Scientist: The target is an Hpt domain protein from Aeoliella.

Target sequence: MSPQSVPATLRRSELGKLVDLFVSELPLRLSVIEQLVSANDRESLCRAAHQLKSSAGSYGFGDLCLYAGRVEALCRSSQTSQELLLEAVDELLDQAHRVAA

Starting binder: SEERRERDWREAQLVKYNLMMEFRQRLREMEDPSEEEVERLRERYVDEFVRIFRELDIDEVEEYKEKFIPVLKSVWKRVKRKKERERRERERR

Structure prediction before any mutation:
Amino acid sequence: MSPQSVPATLRRSELGKLVDLFVSELPLRLSVIEQLVSANDRESLCRAAHQLKSSAGSYGFGDLCLYAGRVEALCRSSQTSQELLLEAVDELLDQAHRVAA
Amino acid sequence: SEERRERDWREAQLVKYNLMMEFRQRLREMEDPSEEEVERLRERYVDEFVRIFRELDIDEVEEYKEKFIPVLKSVWKRVKRKKERERRERERR
């Protein structure tokens, strides 16, 4: 086994670790999002939703990316009712539960 | 220390998430719960939250508790709206 063949194997192992880390931290991110929506802190919620969208997209969780993006977009619109925003977060939770399960 | 505070924060978020999700599921399973029944269930989850935090020796339990209660109230608002919507759909049939 040559030292040069090991880096490719390590890159696969490292990517798997990053995906596992993302999944393990998902409950933490969702707990923060829940606190922010319940407090109607839309500026912070928008940033948290954006970060989740970006991470989910990077690791290939397409549905999670989509639902986080919807929360982000709704936060930016002054026309979004609190009820609609709460429902969007609830739908995001359902998607995240499918990933964490 | 800074490391302990970060660990405590992470533990707090995991406990909050797990209890919030259990509370949400219990509410979904209840058929037409009264506001009093929901309040009692909410109190049970707040008590469990405090118990777990004390077992984990997490500082600032009251601060975390104060932030957790609005989350549980927000969860009920969402479940309640969904149950009311489902009832209206049944009545239209």

All structures and binding effects here are computed, not measured.

What does the first step, Gln13→Phe with Leu14→Met in the binder's first helix, do?

Colleague: It is strongly disfavored by the calculation. Originally, Gln13 touches target Leu28 and hydrogen-bonds to Ser31, while Leu14 rests against target Pro27 and Leu28. The variant cannot be placed reliably, so neither replacement can be singled out.

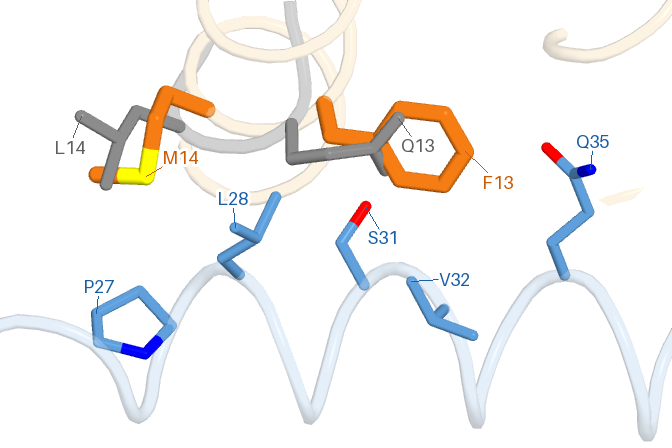
Gln13→Phe and Leu14→Met near target Pro27, Leu28 and Ser31, with old side chains gray, new ones orange and target residues blue. Each close-up shows one of several predicted models, with close polar atoms joined by dashes; the discussion ignores those that don't recur across predictions.

Scientist: And Gln13→Phe with Met20→Phe?

Colleague: That is predicted to be advantageous, and becomes the reference. Phe13 keeps target Leu28 and Ser31, with a backbone hydrogen bond to the serine, and reaches Val32 and Gln35. Phe20, like the methionine, meets target Glu34 and Leu93. The rings probably cover these partly nonpolar surfaces better, though their shares are unresolved.

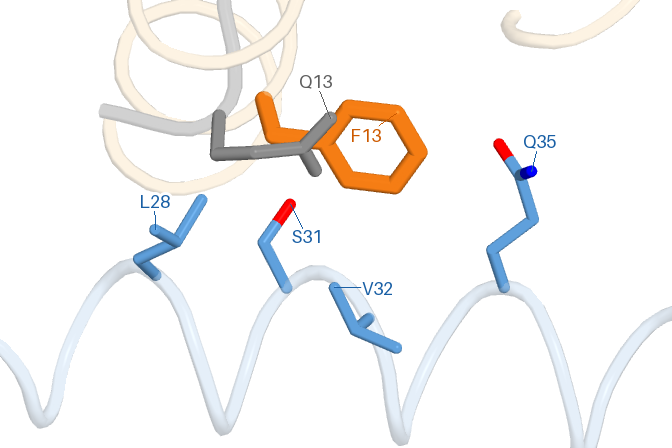
Gln13→Phe beside target Leu28, Ser31, Val32 and Gln35.

Scientist: What about Arg78→Leu and Arg85→Lys, in the third helix?

Colleague: The calculation strongly disfavors them, and finds no dependable binding arrangement. In the reference, Arg78 forms salt bridges with target Glu34 and Asp90, and Arg85 with Glu87. Lysine keeps the charge, so leucine is the likelier culprit.

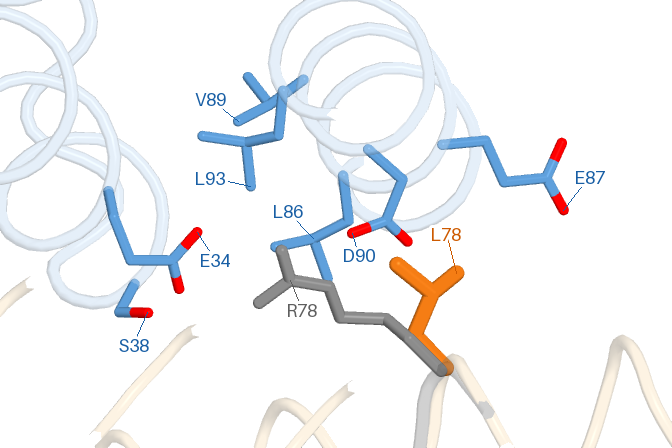
Arg78→Leu, overlaid on the reference pose, near target Glu34, Leu86 and Asp90.

Scientist: Leu14→Tyr with Phe20→Lys?

Colleague: These are predicted to be very damaging, with no trustworthy complex. Tyrosine may be too bulky against target Pro27 and Leu28, and lysine may put an unwelcome charge beside target Leu93.

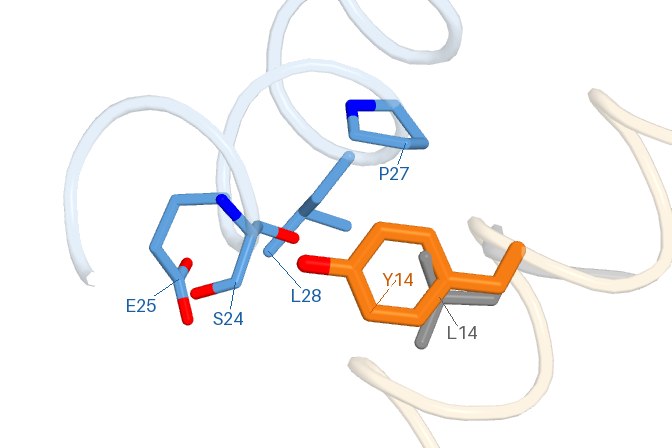
Leu14→Tyr, overlaid on the reference pose, near target Pro27 and Leu28.

Scientist: How do Phe13→Trp and Arg28→Glu fare?

Colleague: They are heavily disfavored, and the binder's placement becomes uncertain. Tryptophan may outgrow the space Phe13 fills. Binder Arg28 pairs with target Asp94, so glutamate would turn attraction into repulsion.

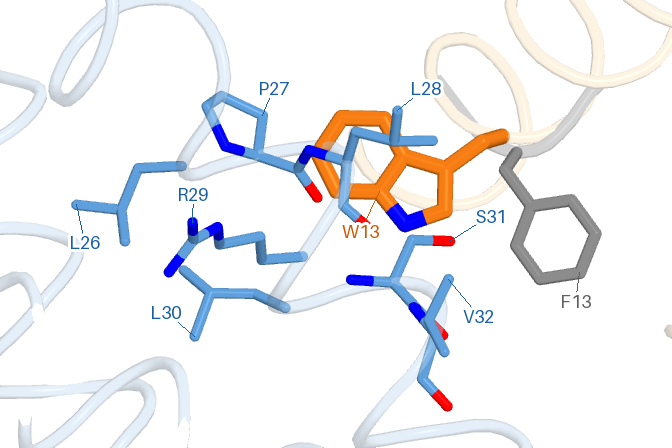
Phe13→Trp, overlaid on the reference pose, near target Leu28, Ser31 and Val32.

Scientist: Suppose we take Phe20→Met and Met21→Gly.

Colleague: The prediction is severe damage, again without a credible pose. Glycine removes the side chain that touches target His97 and tends to destabilize helices, which may compound the loss of the ring against target Glu34 and Leu93.

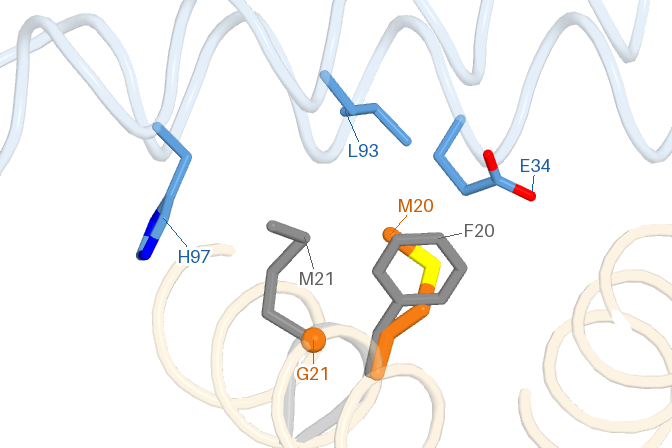
Phe20→Met and Met21→Gly, overlaid on the reference pose, near target Glu34, Leu93 and His97.

Scientist: Phe13→Gly together with Arg85→Tyr?

Colleague: That step is strongly disfavored, and no convincing complex emerges. Glycine cannot cover target Leu28 and Val32 as Phe13 does, and tyrosine cannot replace the salt bridge to target Glu87. Either loss could matter.

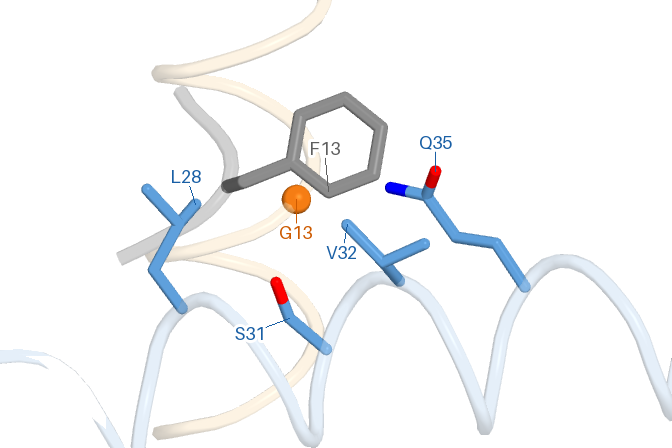
Phe13→Gly beside target Leu28, Ser31, Val32 and Gln35.

Scientist: What happens with Lys16→Gln and Glu29→Ala?

Colleague: The calculation favors the pair, and both enter the reference. Lys16 hydrogen-bonds to target Gln35; Gln16 keeps that bond and adds bonds to target Ser31, including its backbone. Binder Tyr17 and Phe20 also gain contacts with that serine. An amide both donates and accepts hydrogen bonds, which plausibly suits this site. Position 29 has no lasting target contact either way, but could contribute indirectly.

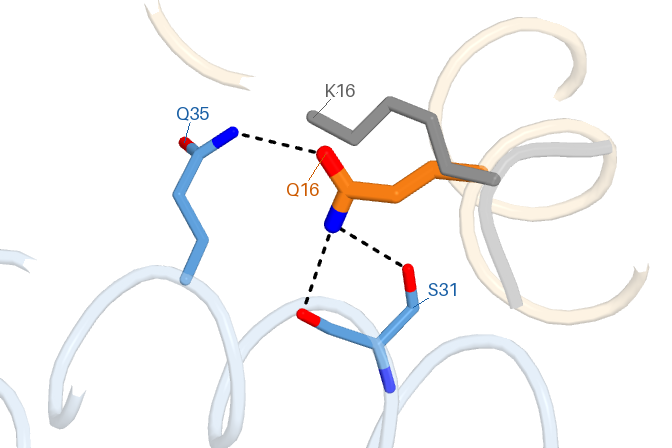
Lys16→Gln beside target Ser31 and Gln35.

Scientist: Next, Arg10→Gln and Leu14→Phe?

Colleague: They are predicted to be damaging. Gln10 still touches target Leu28 but gives up the salt bridge to Glu25. Phe14 meets the same target residues as leucine, Pro27 and Leu28, so its extra bulk brings no new partner.

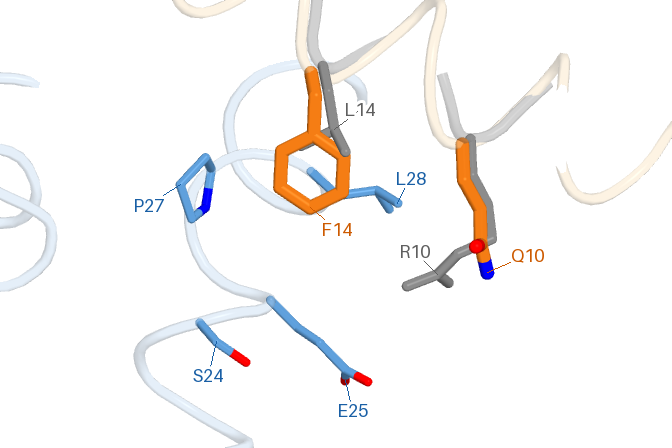
Leu14→Phe and Arg10→Gln near target Glu25, Pro27 and Leu28.

Scientist: And Val71→Glu with Arg78→Leu?

Colleague: The calculation disfavors this by a wide margin. Val71 lies against target Glu34 and Gln35, and glutamate there brings like charges together. Leu78 stays against target Leu86 but loses the salt bridges to Glu34 and Asp90. Both replacements seem ill suited to this acidic patch.

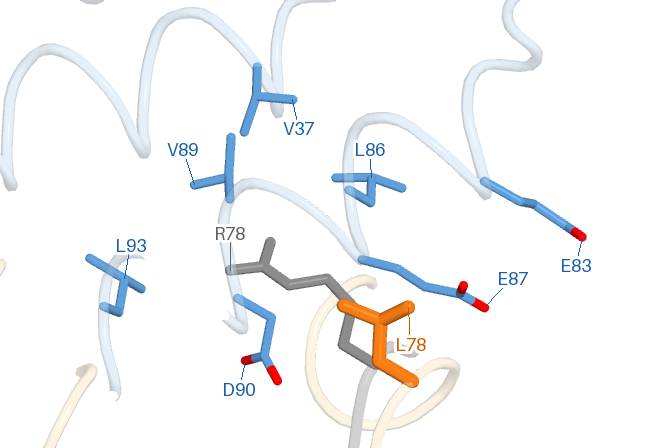
Arg78→Leu near target Leu86, Glu87 and Asp90.

Scientist: What comes of Gln16→Pro and Pro70→Gly?

Colleague: Heavy damage is predicted. Pro16 only grazes target Ser31 and Gln35, without glutamine's hydrogen bonds, and proline probably distorts the first helix. Binder position 70 makes only faint contact with target Ser38, before and after.

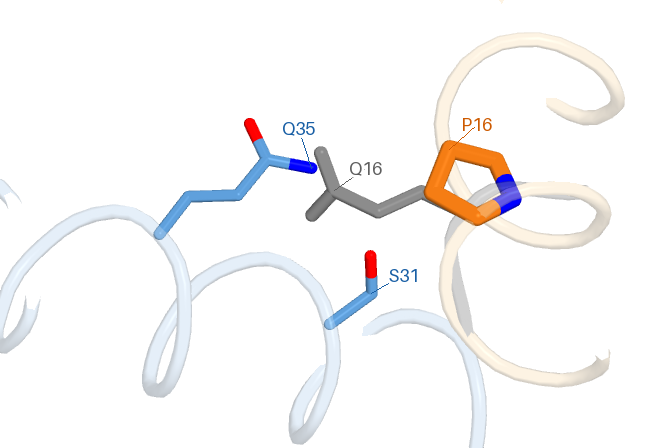
Gln16→Pro beside target Ser31 and Gln35.

Scientist: Tyr17→Ala with Arg81→Lys?

Colleague: This pair is disfavored. Tyr17 spans target Pro27, Leu30 and Ser31, whereas alanine touches Pro27 and Leu28. Binder Asn18 and Met21 gain contacts nearby, but Trp9 and Arg10 lose some, suggesting a shifted helix. Lys81 keeps the salt bridge to target Glu83 but drops the one to Glu87.

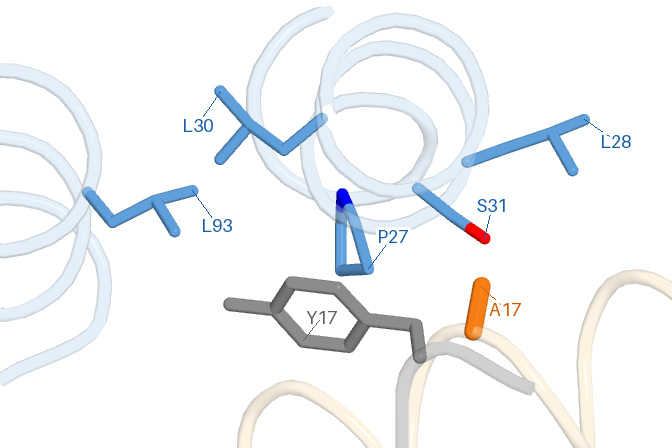
Tyr17→Ala near target Pro27, Leu28, Leu30 and Ser31.

Scientist: How about Tyr17→Val and Lys67→Asn?

Colleague: They are predicted to be highly damaging, leaving the binding geometry unresolved. Valine lacks tyrosine's reach and is less comfortable in a helix, while the shorter Asn67 might miss target Gln35, which lysine touches.

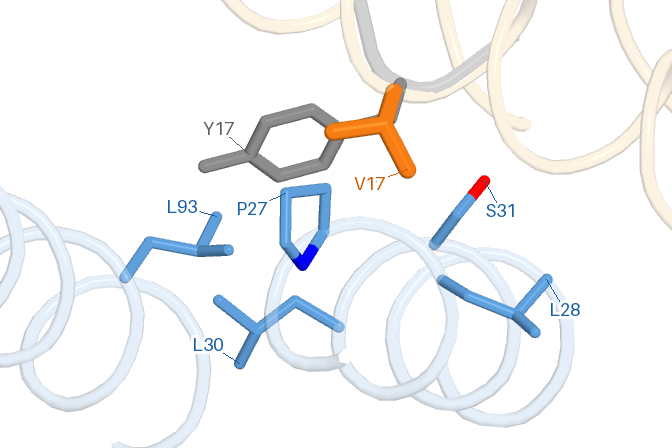
Tyr17→Val, overlaid on the reference pose, near target Pro27, Leu30 and Ser31.

Scientist: Then Gln16→Tyr with Arg28→Gln?

Colleague: That is strongly disfavored by the calculation. Tyr16 leans on target Ser31 and Gln35 without hydrogen-bonding to them, and Gln28 hardly reaches target Asp94. Binder Lys82 picks up a salt bridge to that aspartate, apparently too little to compensate.

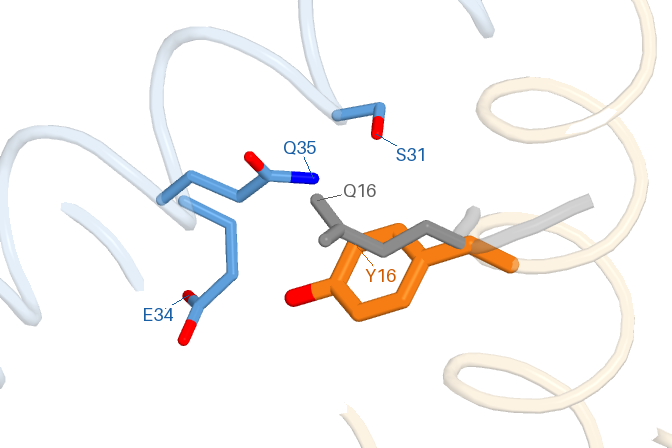
Gln16→Tyr near target Ser31, Glu34 and Gln35.

Scientist: What do Leu14→Ile and Phe20→Met do?

Colleague: They are predicted to be damaging. Ile14 retains target Pro27 and Leu28. Met20 keeps target Glu34 and Leu93 but loses Ser31. That fits a preference for the ring at 20, although isoleucine's different shape could also cost something.

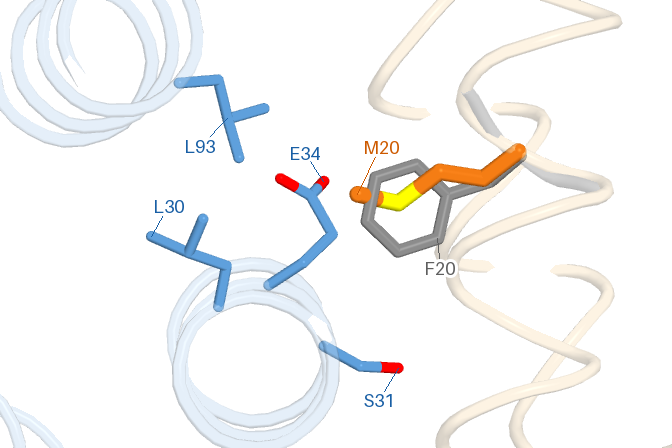
Phe20→Met near target Ser31, Glu34 and Leu93.

Scientist: And Phe20→Ile with Arg78→Ile?

Colleague: The calculation strongly disfavors the combination. Ile20 retains only target Glu34, losing Ser31 and Leu93. Ile78 lies against target Leu86, Glu87 and Asp90 but forms no salt bridges, so nonpolar contact seems a poor substitute for charge.

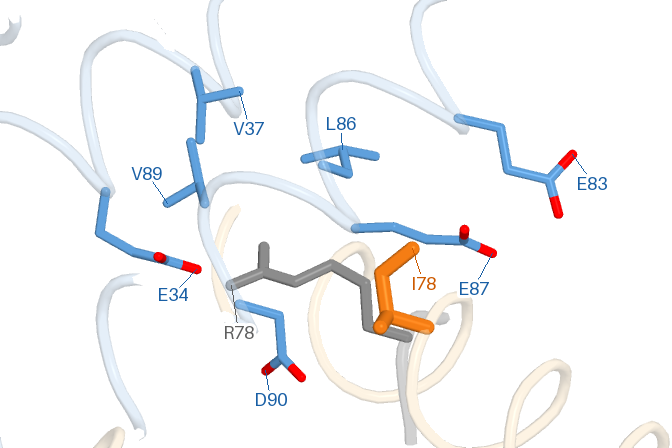
Arg78→Ile near target Glu34, Leu86, Glu87 and Asp90.

Scientist: Arg10→Tyr and Ser74→Thr?

Colleague: These are predicted to be tolerated, with little change, so the reference stays. Tyr10 keeps target Leu28 but loses the Glu25 salt bridge. Thr74 preserves serine's hydrogen bond to target Ser38, adds one to Glu34 and touches Leu86. Gain and loss may cancel, or both may be small.

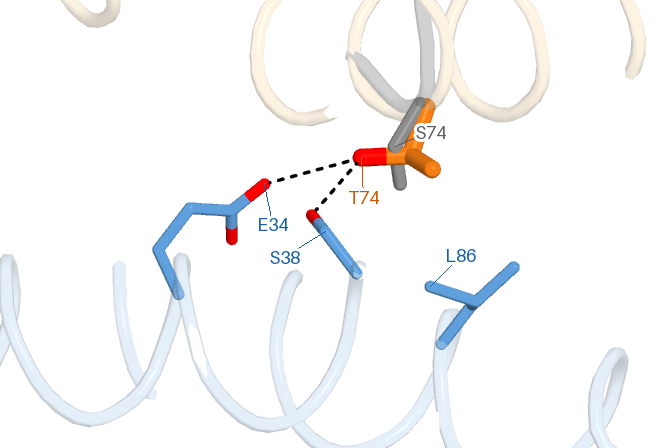
Ser74→Thr beside target Glu34, Ser38 and Leu86.

Scientist: What about Val38→Ala, in the binder's second helix, with Arg85→Lys?

Colleague: The step is essentially neutral in the calculation and is not carried forward. Neither valine nor alanine has a persistent target contact, and Lys85 maintains the salt bridge to target Glu87. This supports suspecting Leu78 in the earlier pairing with Lys85.

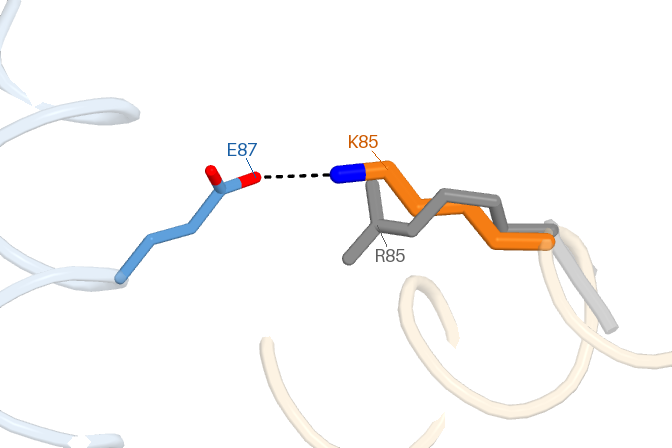
Arg85→Lys beside target Glu87.

Scientist: Which design comes out best overall?

Colleague: The one carrying Gln13→Phe, Lys16→Gln, Met20→Phe and Glu29→Ala. It is strongly favored over the start, with a confidently predicted interface.

Final binder: SEERRERDWREAFLVQYNLFMEFRQRLRAMEDPSEEEVERLRERYVDEFVRIFRELDIDEVEEYKEKFIPVLKSVWKRVKRKKERERRERERR

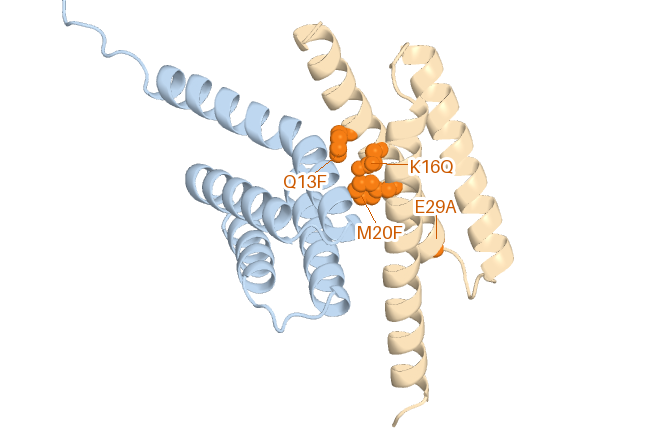
The final complex, with the target pale blue, the binder pale orange and side chains that differ from the start as orange spheres.

Scientist: So what does this target want from a binder?

Colleague: The predictions favor a first helix that covers target Pro27, Leu28, Leu30, Val32 and Leu93 with nonpolar and aromatic side chains: Phe13, Leu14, Tyr17 and Phe20, flanked by Trp9 and Met21. Among them, binder Gln16 supplies an amide to hydrogen-bond with target Ser31 and Gln35.

They also favor positive charge facing the target's acids: binder Arg78 for Glu34 and Asp90, Arg24 for Asp90 and Asp94, Arg28 for Asp94, and Arg81 for Glu83 and Glu87. Binder position 85 accepts arginine or lysine, 74 appears to accept serine or threonine, and tyrosine at 10 is tolerated alongside Thr74.

Since replacements come in pairs, the cautions are inferences. The predictions argue against acidic residues at binder positions 28 and 71, nonpolar ones at 78, smaller side chains at 17 and 20, extra bulk at 14, tryptophan at 13, and glycine or proline along the binding face of the first helix.